# Side-chain replacements in a minibinder for a CZB domain

The starting design is a 93-residue minibinder that rests two helices against the largely helical target, a CZB domain-containing protein from Sulfurimonadaceae. All structures and outcomes here are computed predictions, untested by experiment.

Target sequence: MFKANGYKTVFRQEVHTEFASEKECRLGKWYDNGIGYEKFSKCPSYTKMAAPHKEVHESIKKAVECVEKGTCTQESQNVMTYFNQAEEASKHVIEILTQLLKEEKNLRHSL

Starting design: SRRARREEERLRLELRILAYRAMVRRSPIIRKEIRALAEIAKRTGDDEWASEMYEELEEEIRLARDFWKRILADLPRERKALRSERKRWWRRD

Folding the sequences together gives this model.
Amino acid sequence: MFKANGYKTVFRQEVHTEFASEKECRLGKWYDNGIGYEKFSKCPSYTKMAAPHKEVHESIKKAVECVEKGTCTQESQNVMTYFNQAEEASKHVIEILTQLLKEEKNLRHSL
Amino acid sequence: SRRARREEERLRLELRILAYRAMVRRSPIIRKEIRALAEIAKRTGDDEWASEMYEELEEEIRLARDFWKRILADLPRERKALRSERKRWWRRD
């Protein structure tokens, strides 16, 4: 998971040279062209997922910038703020996915 | 110099405190989210994604064990309190 890689980067103080975009991660592929698109794209909440999903990726990328710069102790409050933003956005992603399960069930019953 | 060595040791301790704060607050949340994603993958018939999420869960557990091993080694005078916190921390999962 992208968040886990961000936490590992700070925890281990290891430079991580590749952070996938929200379109390249497993959830992004599921959303754009995968089973998620096939099963849930007609659900009312489907398009709501893109913004918080992007926010997770952007917040984690910002949080880990200090590792390459060697500044994490100086920027520790900023790092924690970005991790908090990622957690709030991630909570929204999970809530939307849970809602999509409900909406898909309702659509099946109405057909 | 001695001043440079003391400053380096202090910075290393601050980095470990940052890691501690991140792990204590974030790892249970990450595990809950990985389990939620695995459940969604299973319900949609995406067995490959579900398998990937269980592998991620195992890695997160390994990271948490490594974190506790390192922090107990780094703070020997706090070991009794940290062991109690570790027990409570795992129960929240």

The binder's first helix lays L15, L18 and A19 on a patch that includes target V10, F11 and M80. Further along, its E33 pairs with target K3, and its L37 and I40 meet target I94 and L97. After the connecting loop, the second helix places W49 near target W30, and L63, F67 and R70 against target F11.

## Step 1: W49L and R70Q

With W49L and R70Q, the binder is predicted to grip the target better, and both are carried forward. L49 still rests on target R26 and W30 but no longer reaches L27, while Q70 leaves target F11 and only grazes R12. Binder T44 and D46 gain contacts with target W30, so the smaller leucine may let the loop settle closer, though neither replacement is tested alone.

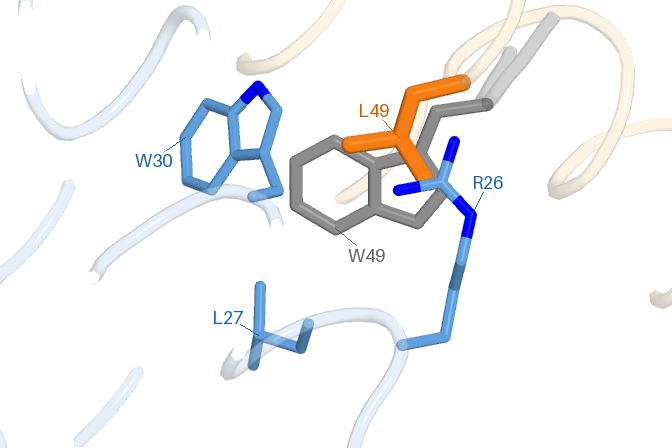
W49L beside target R26, L27 and W30, with the old side chain gray, the new one orange and target residues blue. Throughout, dashed lines are the polar contacts of just the one model drawn; some don't hold up in repeat predictions, and the text doesn't count them.

## Step 2: T44W and F67I

As for T44W and F67I, the modelled binder ends up binding far worse, and both are dropped. No reliable pose emerges. T44 sits among target W30, K39 and F40, where tryptophan plausibly has no room, although F67I also removes a ring from beside target F11.

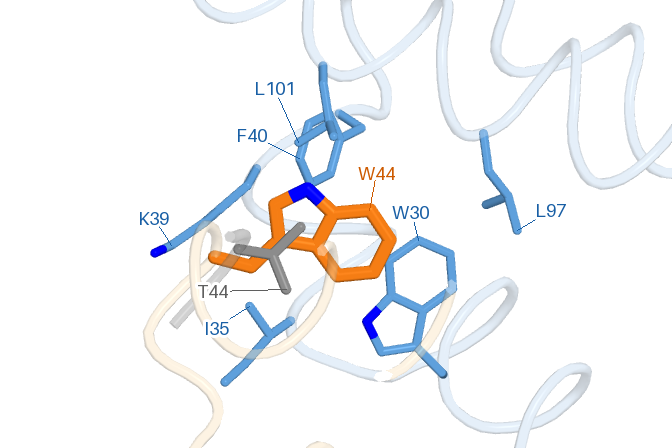
T44W near target W30, K39 and F40.

## Step 3: E33S

Relative to the best design so far, E33S seems to disfavor the predicted complex and is not kept. Serine touches target I94 but is short and uncharged, so the salt bridge to target K3 disappears. That pairing probably helps hold the first helix in place.

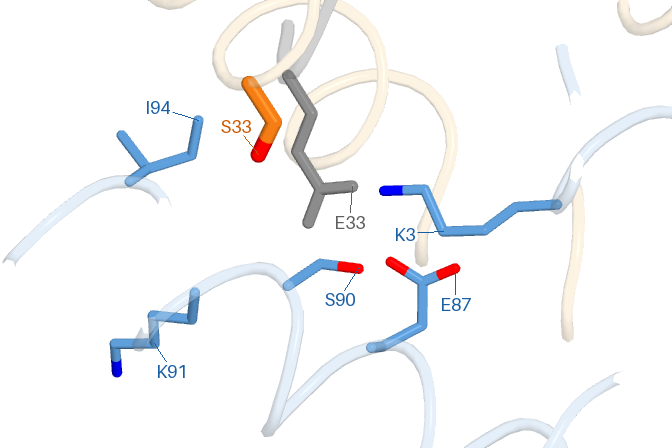
E33S near target K3 and I94.

## Step 4: F67I and Q70R

The F67I and Q70R replacements seem to do little to predicted binding, and neither is kept. I67 still lies against target F11, while R70 puts a positive charge near target R12. Since isoleucine is tolerated here, T44W becomes the likelier cause of the result in step 2.

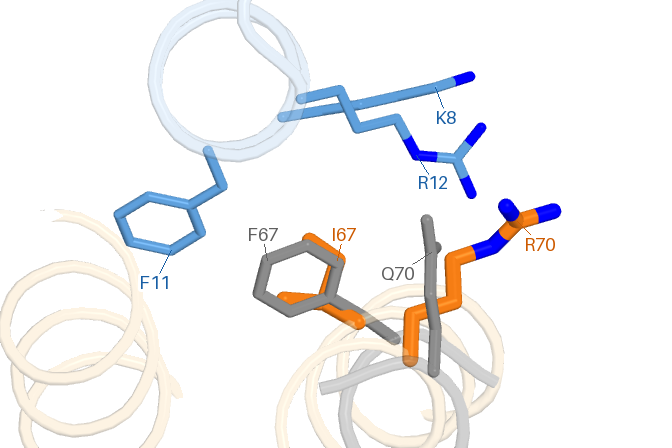
F67I and Q70R near target K8, F11 and R12.

## Step 5: T44F and D46F

T44F and D46F appear to impair predicted binding severely and are discarded. The complex has no dependable pose. The pair puts a ring into the site around binder position 44 and removes the hydrogen bond from D46 to target W30. Crowding would fit both aromatic replacements of T44, but neither is isolated.

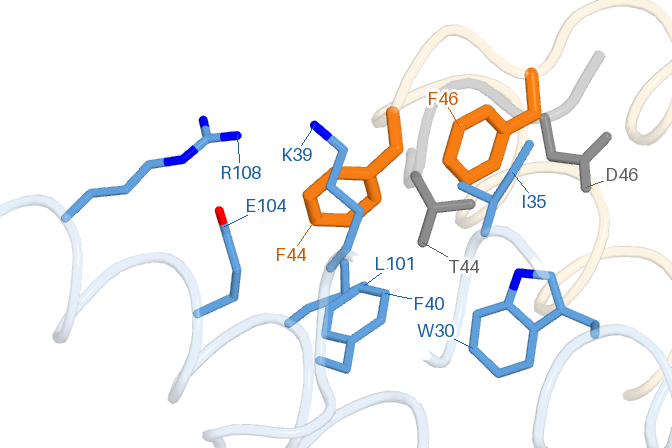
T44F and D46F near target W30, I35, K39 and F40.

## Step 6: L37F and L49Y

In the model, L37F and L49Y appear to compromise binding, so both are dropped. F37 extends beyond target I94 to L27, V93 and L97, and Y49 keeps the leucine's partners. However, binder T44 loses its packing against target W30, suggesting that the added bulk displaces neighbors.

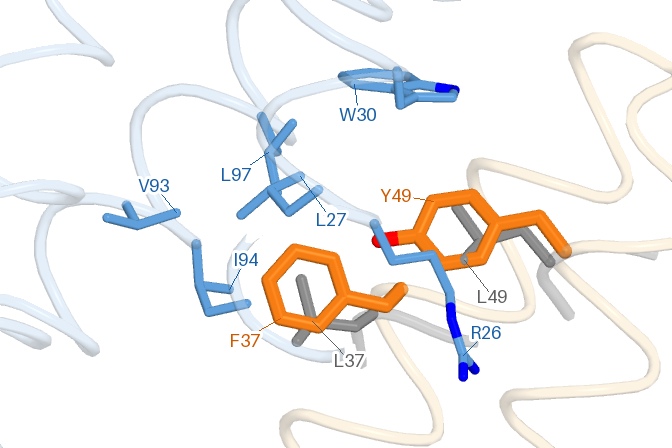
L37F and L49Y near target R26, L27, W30 and I94.

## Step 7: A19I and R43Y

With A19I and R43Y, the binder is expected to grip the target far better, and both are carried forward. Alanine met only target F11, whereas I19 fills a hydrophobic hollow lined by target Y7, V10, F11, M80 and F83. Y43 keeps the arginine's contact with target L101, adds K105, and hydrogen-bonds to E104 and R108. Either could explain the gain.

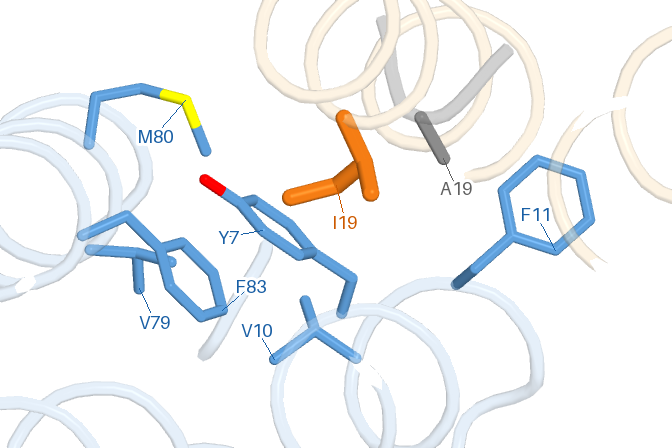
A19I among target Y7, V10, F11, M80 and F83.

## Step 8: M23F

As for M23F, the binder ends up with better predicted binding, and the replacement is kept. Both side chains lie on target Y7, so there is no new partner to explain the gain. A rigid ring may suit the tyrosine better than a flexible methionine does.

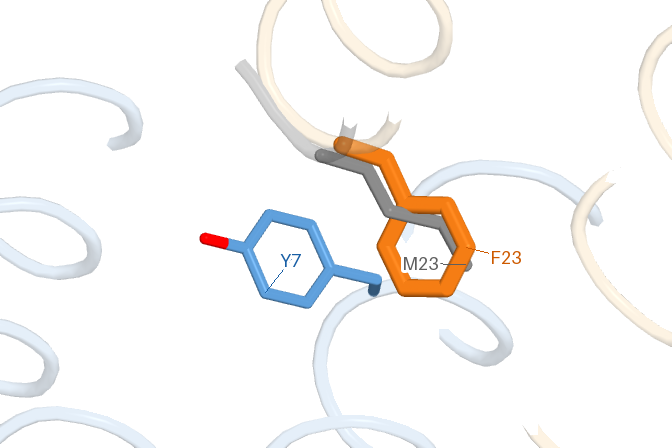
M23F beside target Y7.

## Step 9: R16Q and E59G

Relative to the best design so far, R16Q and E59G seem to disfavor the modelled complex and are dropped. Q16 still touches target F11 but loses the hydrogen bond to its backbone. E59 only brushed target K8, yet glycine there could destabilize the binder's second helix.

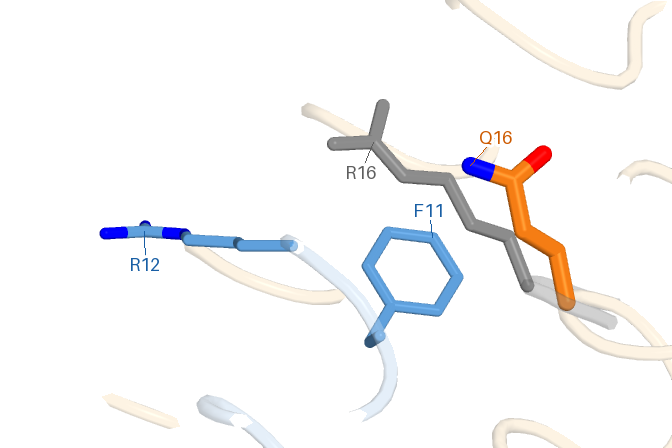
R16Q near target F11 and R12.

## Step 10: I19F

The I19F replacement seems to hurt predicted binding greatly and is not kept. The ring touches most of the same hollow but loses target Y7, while binder R16 comes away from target F11. Phenylalanine is probably too large or too flat to seat as isoleucine does.

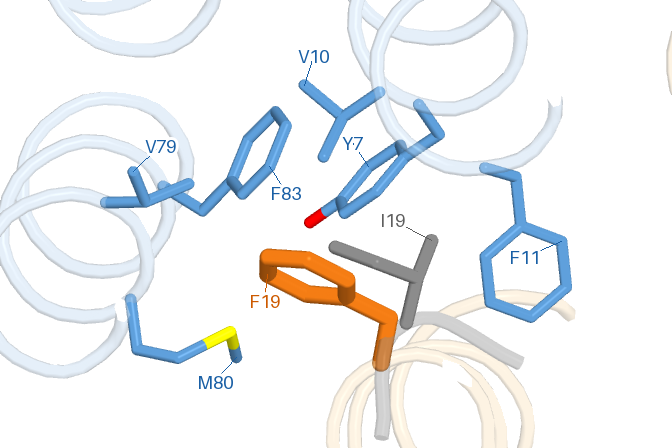
I19F among target Y7, V10, F11, M80 and F83.

## Step 11: R26A

Binder R26A appears to have no real effect on predicted binding and is not adopted. Alanine still touches target E87 and also meets Y7. The arginine made no salt bridge with E87, which may be why its charge is dispensable.

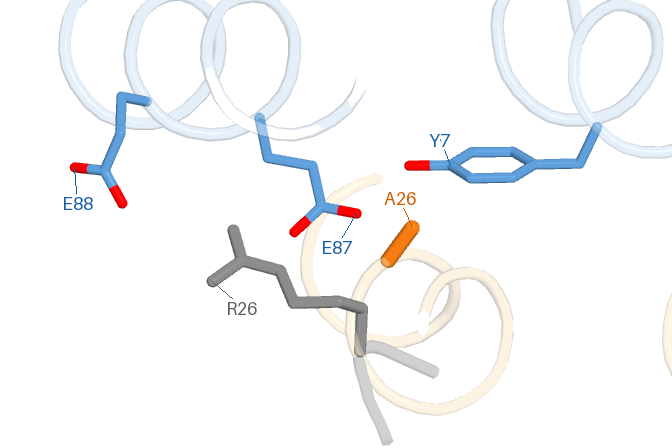
Binder R26A near target Y7 and E87.

## Step 12: R26Q

In the predictions, binder R26Q appears to be neutral, and arginine stays. Glutamine adds hydrogen bonds to target N84 and E87, but these may merely replace bonds to water.

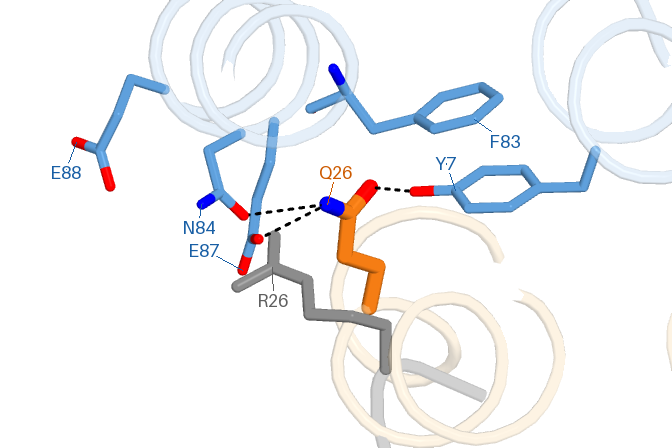
Binder R26Q near target N84 and E87.

## Step 13: A36I and F67M

With A36I and F67M, the predicted grip is about the same, and neither is kept. A36 scarcely reached target I94, whereas I36 rests on L97 and T98. M67 retains target Y7 and F11 but loses K8. The effects may be small or may cancel.

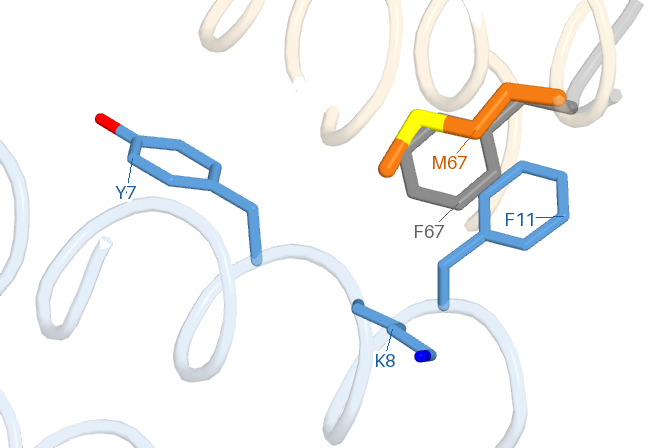
F67M near target Y7, K8 and F11.

## Step 14: R12E and A22R

As for binder R12E and A22R, the design ends up binding worse in the model, and both are dropped. Position 12 only grazes target T73 with either side chain. A22 was marginally in contact with target M80, while R22 hydrogen-bonds to target Y7 and N84. Binder R16 loses its backbone bond to target F11, but the contacts offer no clear explanation.

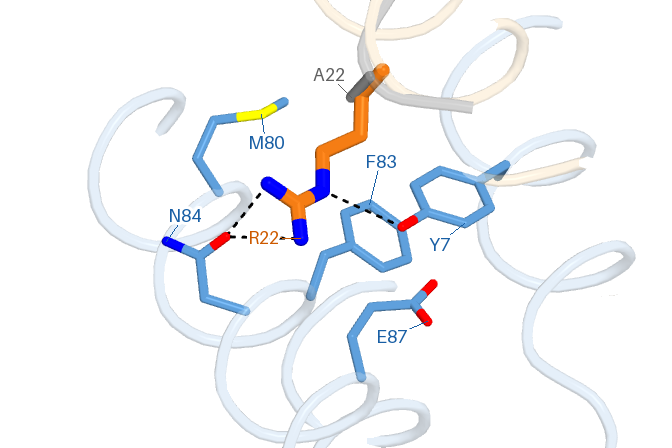
A22R near target Y7, M80 and N84.

## Step 15: R16I and L18D

Relative to the best design so far, R16I and L18D seem to disfavor predicted complex formation and are discarded. I16 touches target F11 without the backbone hydrogen bond. D18 largely gives up the leucine's contact with target M80, and a charge probably suits that nonpolar surface poorly.

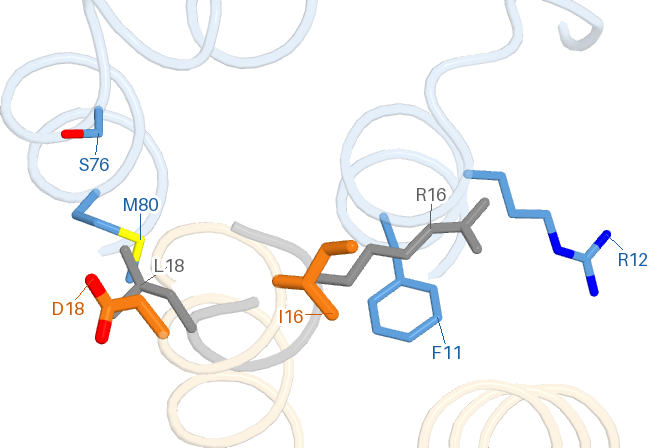
R16I and L18D near target F11 and M80.

## Step 16: R16A and R26G

The binder's R16A and R26G replacements seem to leave predicted binding about unchanged and are not kept. A16 still touches target F11, and G26 just skims target Y7 and E87. The backbone hydrogen bond from R16 is lost without evident cost, which points toward E59G and L18D as the causes in steps 9 and 15.

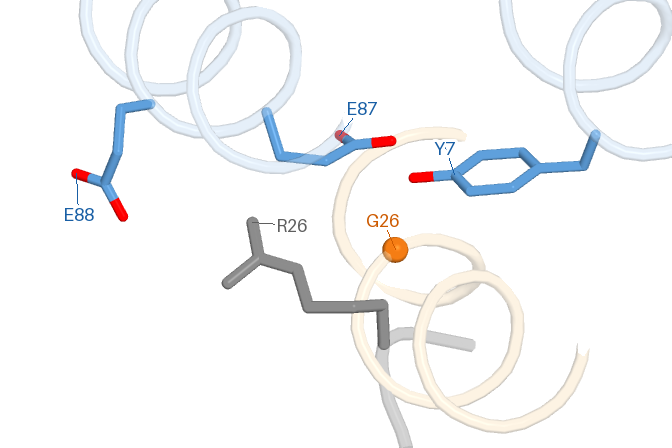
Binder R26G near target Y7 and E87.

## Step 17: L37F and Y43M

L37F and Y43M appear to impair modelled binding, and both are dropped. F37 trades target M1 and I94 for L27, W30 and L97. M43 keeps target L101 but loses K105 and the hydrogen bonds to E104 and R108. Both designs containing L37F fare worse, though each carries a second replacement.

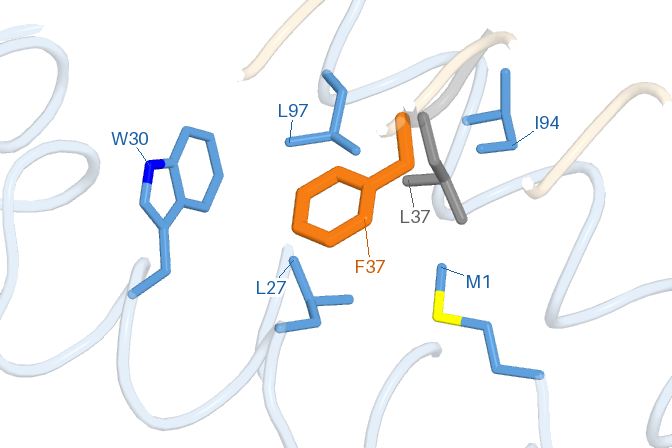
L37F near target M1, L27, W30, I94 and L97.

## The final design

The best design overall comes from step 8 and carries A19I, M23F, R43Y, W49L and R70Q. It is predicted to bind far better than the starting design, with a confidently modelled interface.

Final sequence: SRRARREEERLRLELRILIYRAFVRRSPIIRKEIRALAEIAKYTGDDELASEMYEELEEEIRLARDFWKQILADLPRERKALRSERKRWWRRD

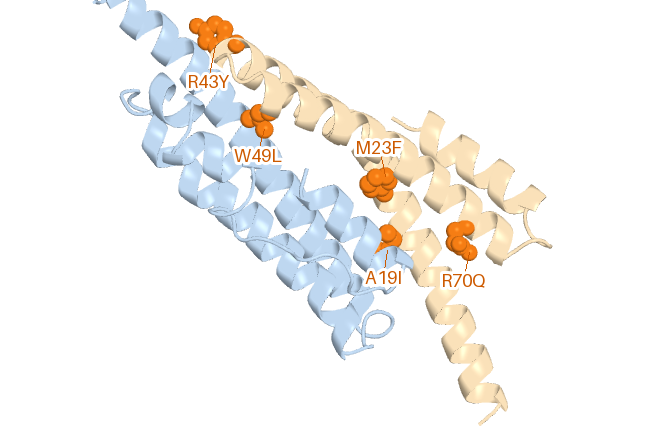
The final complex, with the target pale blue, the binder pale orange and side chains that differ from the start as orange spheres.

## What this target wants

The predictions favor hydrophobic side chains sized to their sites: isoleucine at binder position 19 in the hollow beside target F11, and phenylalanine at 23 against target Y7. They also favor glutamate at binder 33, opposite target K3. With less certainty, since these were changed only in pairs, they favor leucine at binder 18, 37 and 49, tyrosine at 43 reaching target E104 and R108, and the compact T44 and D46 beside target W30.

Binder positions 16 and 26 tolerate small side chains, and 67 accepts other hydrophobic ones. The predictions argue against phenylalanine at 19 and serine at 33 and, more tentatively, against rings at 37 or 44, aspartate at 18 and glycine at 59. Extra contacts or hydrogen bonds alone do not reliably improve predicted binding.